# Tuning a nanobody against a LytTR domain

An arginine at the start of a β-strand is the landmark of this binding site. Its charged tip, long aliphatic stem and backbone each offer a binder something different to hold. It belongs to a LytTR family DNA-binding domain-containing protein from an unclassified Nesterenkonia, and the binder is a nanobody.

Target sequence: MQKDGRTMLVDGDSIVYASAARGYSSLKLGDERVLVSFSLNELERRLQGHFFRVHRSYLVNLRYVRELVPDFRGALVLVMNDRQRSRVEVSRRHARELRRRLGV

Starting nanobody: QVQLQESGGGLVQPGGSLRLSCAASGRDDLLNFMGWFRQAPGKGREFVASIHEISGSTDYTDSVKGRFTISRDNAKNTMYLQMNNLKPEDTATYYCARLRFLRIYGRGSRYAHWGQGTQVTVSS

The predicted pose of the binder on its target:
Amino acid sequence: MQKDGRTMLVDGDSIVYASAARGYSSLKLGDERVLVSFSLNELERRLQGHFFRVHRSYLVNLRYVRELVPDFRGALVLVMNDRQRSRVEVSRRHARELRRRLGV
Amino acid sequence: QVQLQESGGGLVQPGGSLRLSCAASGRDDLLNFMGWFRQAPGKGREFVASIHEISGSTDYTDSVKGRFTISRDNAKNTMYLQMNNLKPEDTATYYCARLRFLRIYGRGSRYAHWGQGTQVTVSS
Repeated sequence: MQKDGRTMLVDGDSIVYASAARGYSSLKLGDERVLVSFSLNELERRLQGHFFRVHRSYLVNLRYVRELVPDFRGALVLVMNDRQRSRVEVSRRHARELRRRLGV
Repeated sequence: QVQLQESGGGLVQPGGSLRLSCAASGRDDLLNFMGWFRQAPGKGREFVASIHEISGSTDYTDSVKGRFTISRDNAKNTMYLQMNNLKPEDTATYYCARLRFLRIYGRGSRYAHWGQGTQVTVSS
């Protein structure tokens, strides 16, 4: 991956979550966002282990999940353990398997 | 499999200091936080402080901010709570914990492993 004209190595444990961007994925790395040329599907295959697809638009690192909360409609939201306390919506389609993985 | 051993409690005068230690062993894939909780007689267990095992970020309950500091030695898998400017209301049994989440639906985590507790008494 490149950020400022040099190749960067991205440690998987530094990725809080990834979101779909048009033609790219946006990685949340601590306080920064970095665009990469992999789709979420490709990232899901490459970043196995603690990464879990929670939405067609979101892939999260389960090691960074801080809180589980409902939104006002009762849908599941993940609050991530970054400084911004990023909130990631869990689609209804993915919620059942996520709950099983987390034991909730 | 996950085992926790607290130490460092004791009796101290108001304004004094103590340092609690929690040595952890064993592995579980989703235990990503370590924390301290305390329980005064006749009361429920309350959150004191937590540290995220990967990022090192910390959280504190309001009544201890500025007085208590949580830290972790990754090489020893040991967590510490430095308690300064202790007050009588800090008197409690202190428990270390390993947690999957800090809160579920606004409540404390129900997926925790607990130590046996160490007594802290702040008295004249």

Every structure and outcome here is computed, with binding judged by a prediction model's score for the interface and never by experiment. Residues are numbered sequentially along each chain, without an antibody numbering scheme.

The arginine is the target's R66. The nanobody's CDR3 runs along its strand, while CDR1 and CDR2 meet nearby loops. Each trial applies script-chosen swaps to the best design so far, called the current lead.

## Trial 1: D29Q

D29Q, in CDR1, is predicted to be beneficial. The aspartate only rests against the target's H50, whereas glutamine keeps that contact and adds a hydrogen bond. Its longer, neutral side chain may reach the imidazole more comfortably. This variant becomes the current lead.

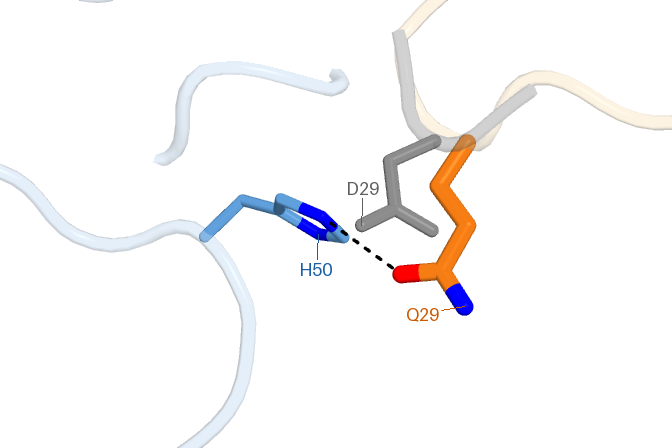
D29Q beside the target's H50, with the old side chain in gray, the new one in orange and target residues in blue. Only one of the repeated predictions is pictured each time, with dashes for its possible hydrogen bonds; the text goes by what most predictions agree on, which may be fewer bonds.

## Trial 2: F101Y

F101Y, in CDR3, is far inferior by the score. The phenylalanine sits against a hydrophobic patch formed by the target's V65, L68, L102 and V104. With tyrosine, the model cannot place the nanobody confidently. The added hydroxyl plausibly lacks room or a polar partner there. F101 stays.

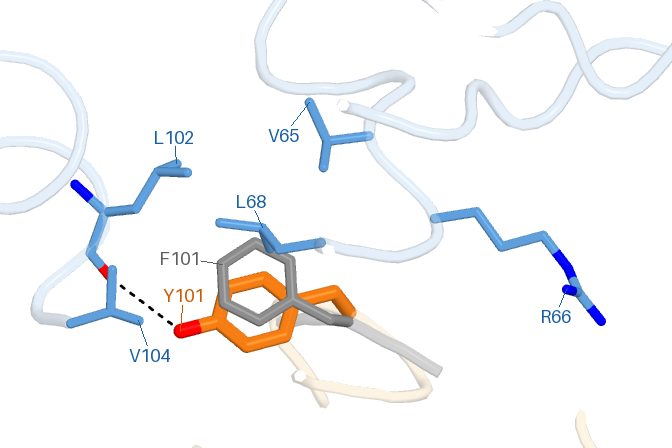
F101Y with the target's V65, R66, L68, L102 and V104.

## Trial 3: Q29Y

The prediction for Q29Y is strongly deleterious. Tyrosine still touches the target's H50 but gives up the hydrogen bond to it, while its backbone bonds to the target's R63. The binder's I54 also loses the target's D13, suggesting that the bulky ring shifts the fit. Q29 is kept.

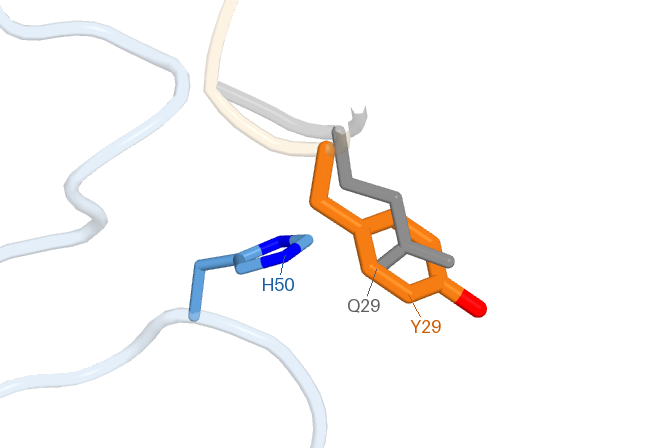
Q29Y next to the target's H50.

## Trial 4: L102P, R103Y and Y105Q

Together, the CDR3 swaps L102P, R103Y and Y105Q are inferior by the score. In the lead, these positions form backbone hydrogen bonds with the target's R66 and L68, like a neighboring strand in a sheet. R103 adds a salt bridge to the target's E67, and Y105 covers its V69 and P70.

Proline still touches R66 but has no backbone NH to donate. Y103 finds no stable contact, and Q105 only grazes E67. The lost strand pairing is a likely cause, though no single swap can be blamed. The lead stands.

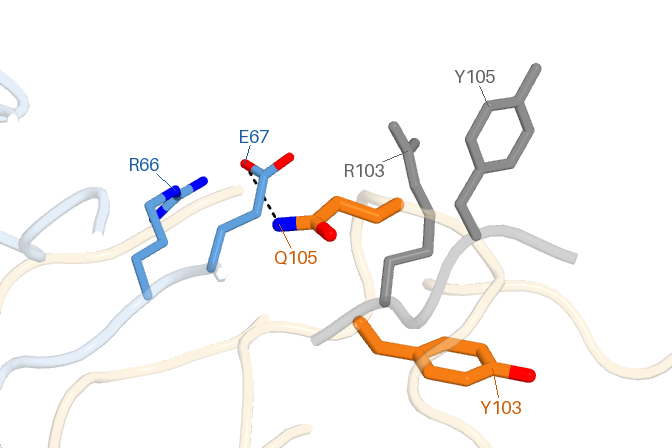
R103Y and Y105Q near the target's R66 and E67, with the old binder laid onto the new pose.

## Trial 5: L102I

L102I is predicted to be highly deleterious and is dropped. The binder's leucine lies against the target's R66 and pairs with its backbone, but the isomer yields no reliable pose. Branching right beside the backbone may crowd this pairing, although there are no new contacts to test that idea.

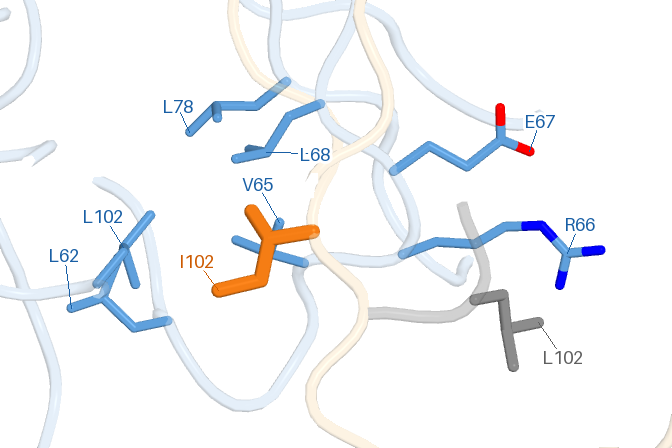
L102I laid onto the earlier design's pose, with the target's L62, V65, R66, E67, L68, L78 and L102.

## Trial 6: N32Q, S55H and R100M

By the score, N32Q, S55H and R100M make a far inferior design. In CDR1, glutamine keeps asparagine's bond to the target's L62 backbone but loses the one to R63. In CDR2, histidine leans on the target's R63 and Y64, where serine made only glancing contacts. In CDR3, methionine touches the target's L102 but cannot replace arginine's hydrogen bond to that backbone.

The binder's H52 also loses its hold on the target's Y64 and N81. The extra packing apparently fails to pay for the lost polar contacts, and all three swaps are discarded.

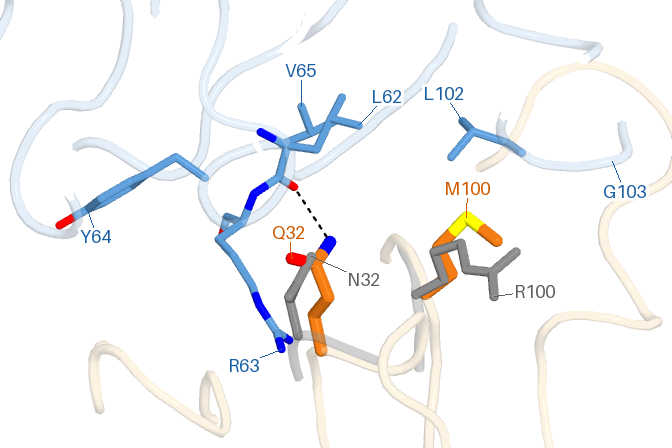
N32Q and R100M with the target's L62, R63, Y64, V65, L102 and G103.

## Trial 7: D59M

D59M, in CDR2, comes out inferior by the score. Aspartate forms salt bridges with the target's R66 and R85, while uncharged methionine merely brushes R66. The binder's Y105 gains contact with the target's L68 and L76, but that seems too little to offset the missing charge. D59 remains.

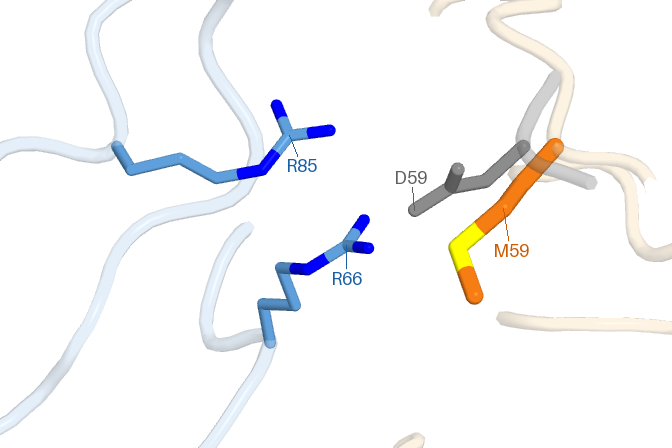
D59M facing the target's R66 and R85.

## Trial 8: F33Y, I54L and F101V

The combination of F33Y, I54L and F101V is superior by the score. In CDR1, tyrosine keeps phenylalanine's packing on the target's V65, R66 and N81, and its hydroxyl offers a likely source for a new hydrogen bond to the V65 backbone. In CDR2, leucine meets the same target residues as isoleucine: D13, R63 and Y64. In CDR3, the smaller valine holds the target's V65 and L68 but lets go of its L102 and V104.

The binder's N32 loses its bond to the target's R63. The new bond from Y33 may help, but the gain belongs to the set, and all three swaps enter the lead.

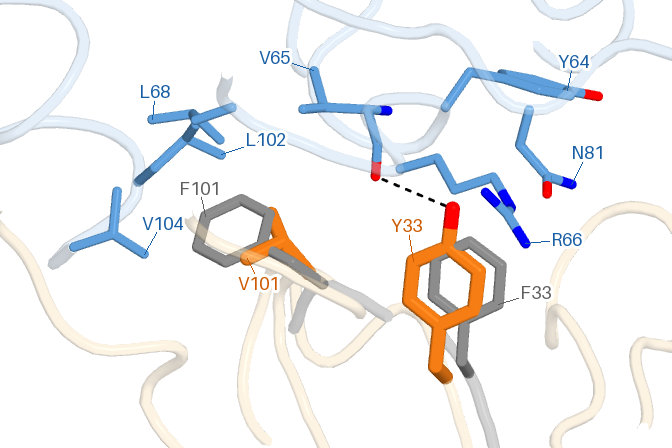
F101V and F33Y with the target's Y64, V65, R66, L68, N81, L102 and V104.

## Trial 9: V101Y

V101Y is predicted to be strongly deleterious. Valine's fit against the target's V65 and L68 gives way to a complex the model cannot settle on. Since phenylalanine was accommodated earlier, size alone is a poor explanation, and the hydroxyl is again the suspect. Valine stays.

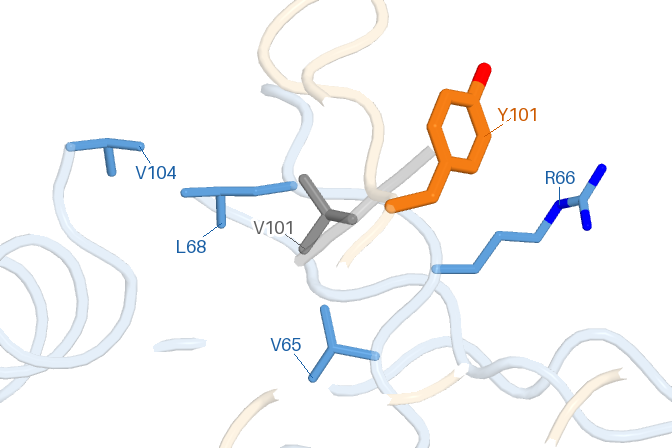
V101Y with the target's V65, R66, L68 and V104.

## Trial 10: V101H

V101H leaves the design far inferior by the score. Histidine abandons the target's V65 and L68 and hydrogen-bonds to its L102 backbone, a contact the binder's R100 now loses. The binder's Y105 also slips off the target's V69. Despite some new contacts elsewhere, the pattern suggests that this patch needs a wholly nonpolar partner. The lead is unchanged.

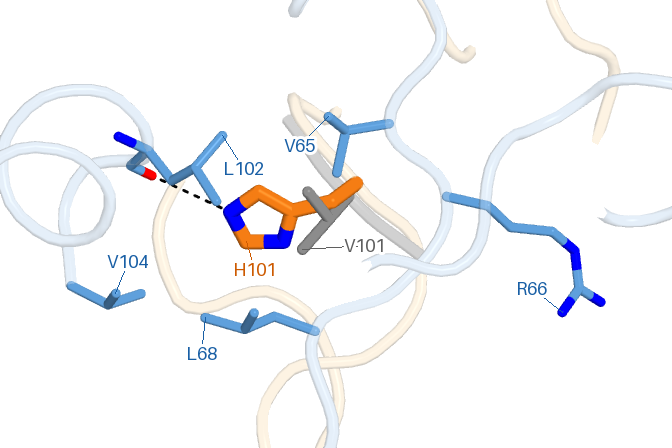
V101H with the target's V65, R66, L68, L102 and V104.

## Trial 11: D59T

The model predicts D59T to be deleterious. Threonine hydrogen-bonds to the target's R66, but the salt bridges to R66 and R85 are gone, as is the bond from the binder's N32 to the target's L62. Taken with methionine, this suggests that the arginines favor a negative charge over mere polarity. Aspartate is retained.

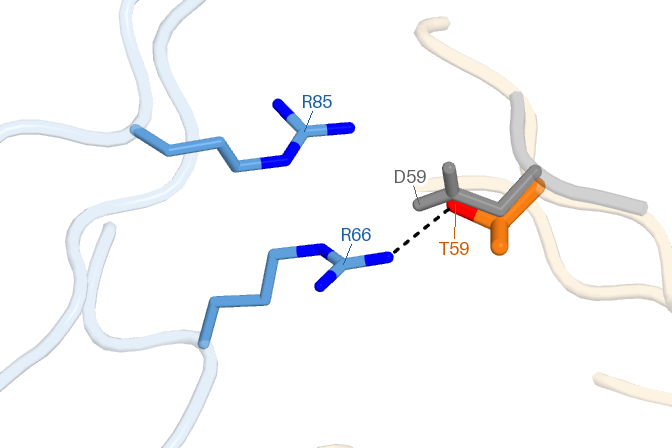
D59T facing the target's R66 and R85.

## Trial 12: Q29T

Q29T is predicted to be neutral. In the current lead, glutamine only packs against the target's H50. Threonine hydrogen-bonds to that histidine, and its backbone bonds to the target's R63. Either modest, uncharged polar residue seems to suit the spot, and the extra bonds bring no clear gain. Q29 stays.

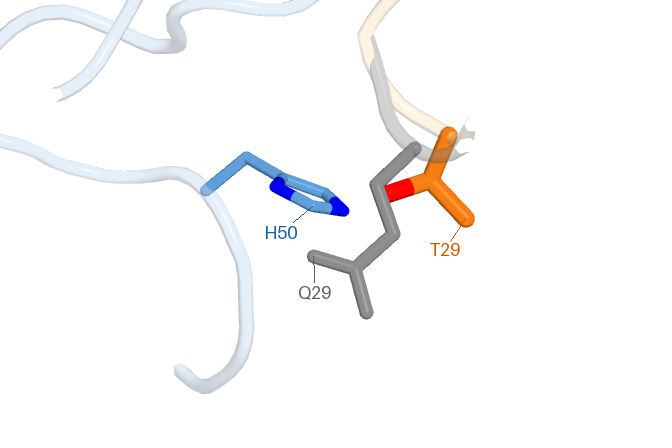
Q29T beside the target's H50.

## Trial 13: Y111R

Y111R, in CDR3, is about level with the lead by the score. Tyrosine rests on the target's last residue, V104. Arginine instead touches the neighboring G103 and hydrogen-bonds to its backbone. The chain end seems to accept either kind of contact, and Y111 is kept.

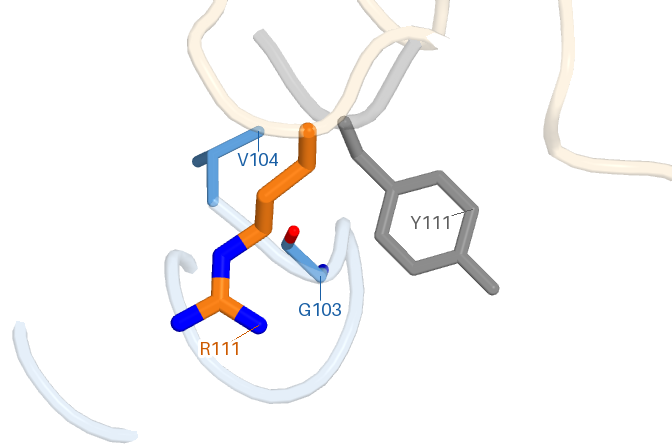
Y111R near the target's G103 and V104.

## Trial 14: S109G

S109G, also in CDR3, is superior by the score and joins the lead. Neither residue makes steady contact with the target, so the contacts do not explain the gain. Glycine can adopt backbone angles that are awkward for serine, which might ease the loop into its bound shape.

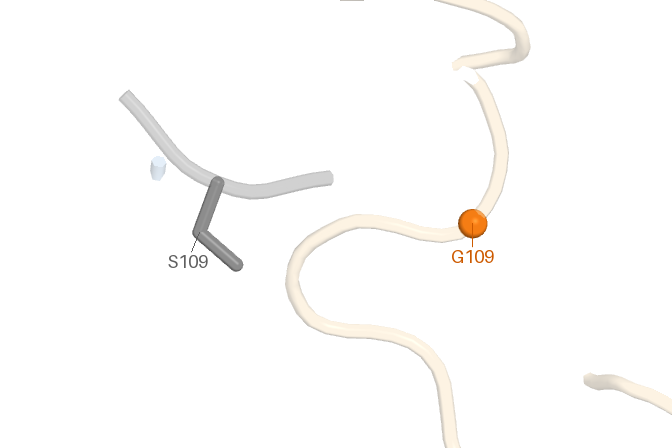
S109G, with the old binder laid onto the new pose and no target residue close enough to draw.

## Trial 15: Y33F, L102K and R103N

Combining Y33F, L102K and R103N is predicted to be highly deleterious. Phenylalanine lacks tyrosine's hydrogen bonds to the target's V65 and N81. Lysine preserves leucine's backbone pairing but brings a positive charge close to the target's R66. Asparagine trades arginine's salt bridge with the target's E67 for a hydrogen bond.

The binder's V101 also leaves the target's V65 and L68. Any of these changes could contribute, and intact backbone pairing is evidently not enough. None of the swaps is kept.

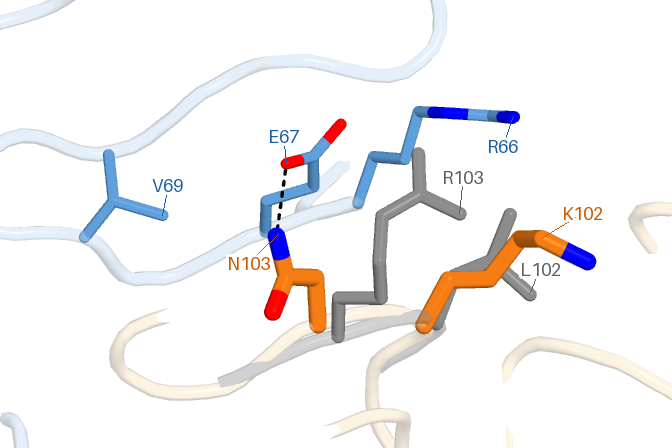
R103N and L102K with the target's R66, E67 and V69.

## Trial 16: L30Q, N32D and Y111W

With L30Q, N32D and Y111W, the design is far inferior by the score. In CDR1, L30 nestles against the target's H50, L62 and R63, whereas polar glutamine only skims its R101. Aspartate gains a salt bridge to the target's R63 but drops asparagine's bond to the L62 backbone. Tryptophan loses tyrosine's contact with the target's V104 and finds no steady replacement.

The binder's Y33 also loses its grip on the target's V65, R66 and N81. The new salt bridge does not appear to cover these losses, and the lead holds.

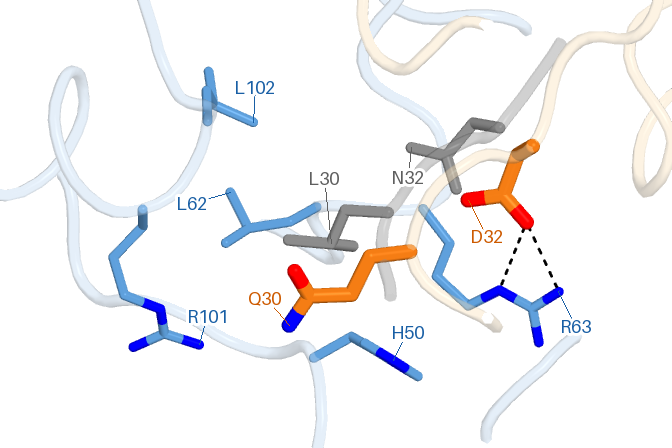
L30Q and N32D with the target's H50, L62, R63, R101 and L102.

## Trial 17: L30F, L54F and L102M

L30F, L54F and L102M are jointly predicted to be deleterious. F30 leaves leucine's place by the target's H50, L62 and R63 for its R101, L102 and G103. F54 keeps the target's R63 but loses D13 and Y64. Methionine reproduces leucine's contacts with the target's R66. The rings may be too bulky for these spots, though no swap is isolated. All three leucines remain.

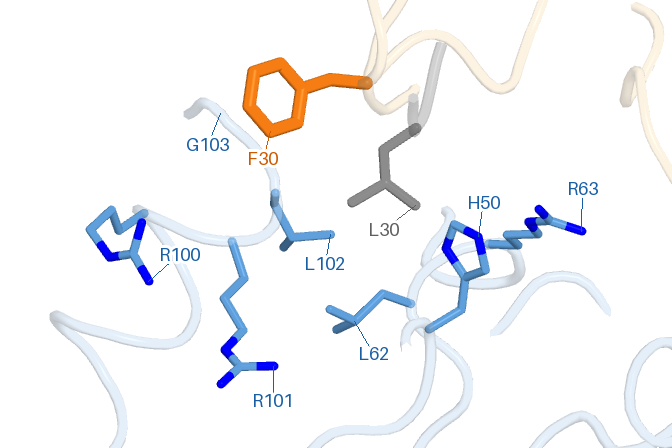
L30F with the target's H50, L62, R63, R100, R101, L102 and G103.

## Trial 18: N32H, L54I and L102A

The score rates N32H, L54I and L102A as far inferior, and the set is dropped. In the lead, these positions hold the target's L62 and R63, the patch around its Y64, and its R66. The variant has no trustworthy pose to compare. Isoleucine was tolerated at position 54 earlier, so suspicion falls more on the larger histidine or the short alanine, which could cover little of R66.

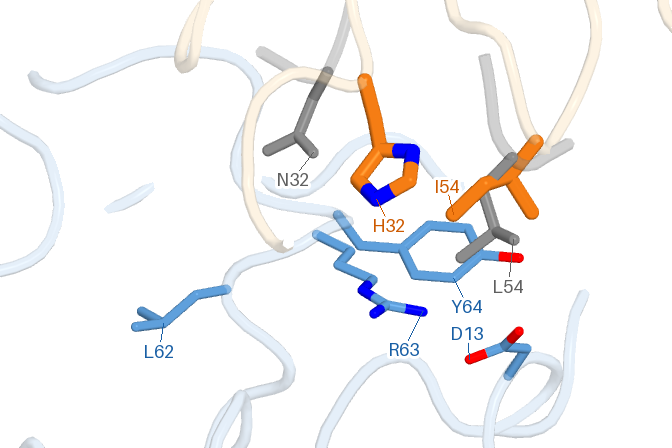
L54I and N32H with the target's D13, L62, R63 and Y64.

## The resulting design

The best design overall is the lead from trial 14, carrying D29Q, F33Y, I54L, F101V and S109G. It is far superior to the start by the score, and its interface is predicted with confidence.

Final nanobody: QVQLQESGGGLVQPGGSLRLSCAASGRDQLLNYMGWFRQAPGKGREFVASIHELSGSTDYTDSVKGRFTISRDNAKNTMYLQMNNLKPEDTATYYCARLRVLRIYGRGGRYAHWGQGTQVTVSS

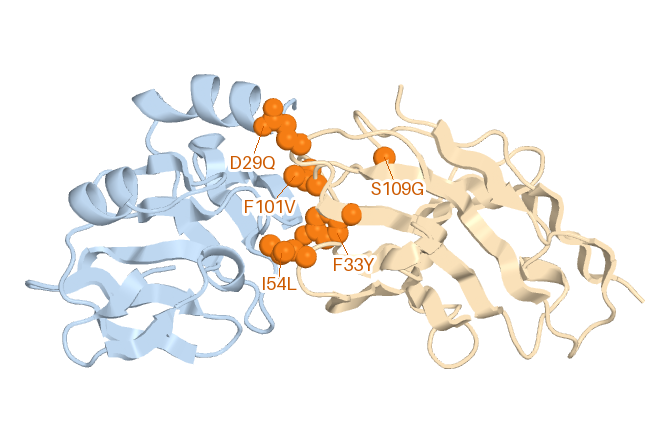
The whole final complex, with the target in pale blue, the binder in pale orange and side chains that differ from the start as orange spheres.

## What this target wants

The predictions favor a CDR3 that pairs with the target's strand at R66 and L68 through binder positions 102, 103 and 105. Leucine at 102 covers R66, arginine at 103 meets E67, and tyrosine at 105 spreads over L68, V69, P70 and L76. Position 101 needs a nonpolar side chain, such as valine or phenylalanine, for the target's V65 and L68. Position 59 favors a negative charge facing the target's R66 and R85.

Around this core, the favored design has glutamine or threonine at 29, leucines at 30 and 54, asparagine at 32 and tyrosine at 33, although the evidence for all but 29 comes from grouped swaps. Glycine is preferred at 109, and 111 accepts tyrosine or arginine.

The clearest things the predictions advise against are polar rings at 101, isoleucine at 102, tyrosine at 29 and losing the charge at 59.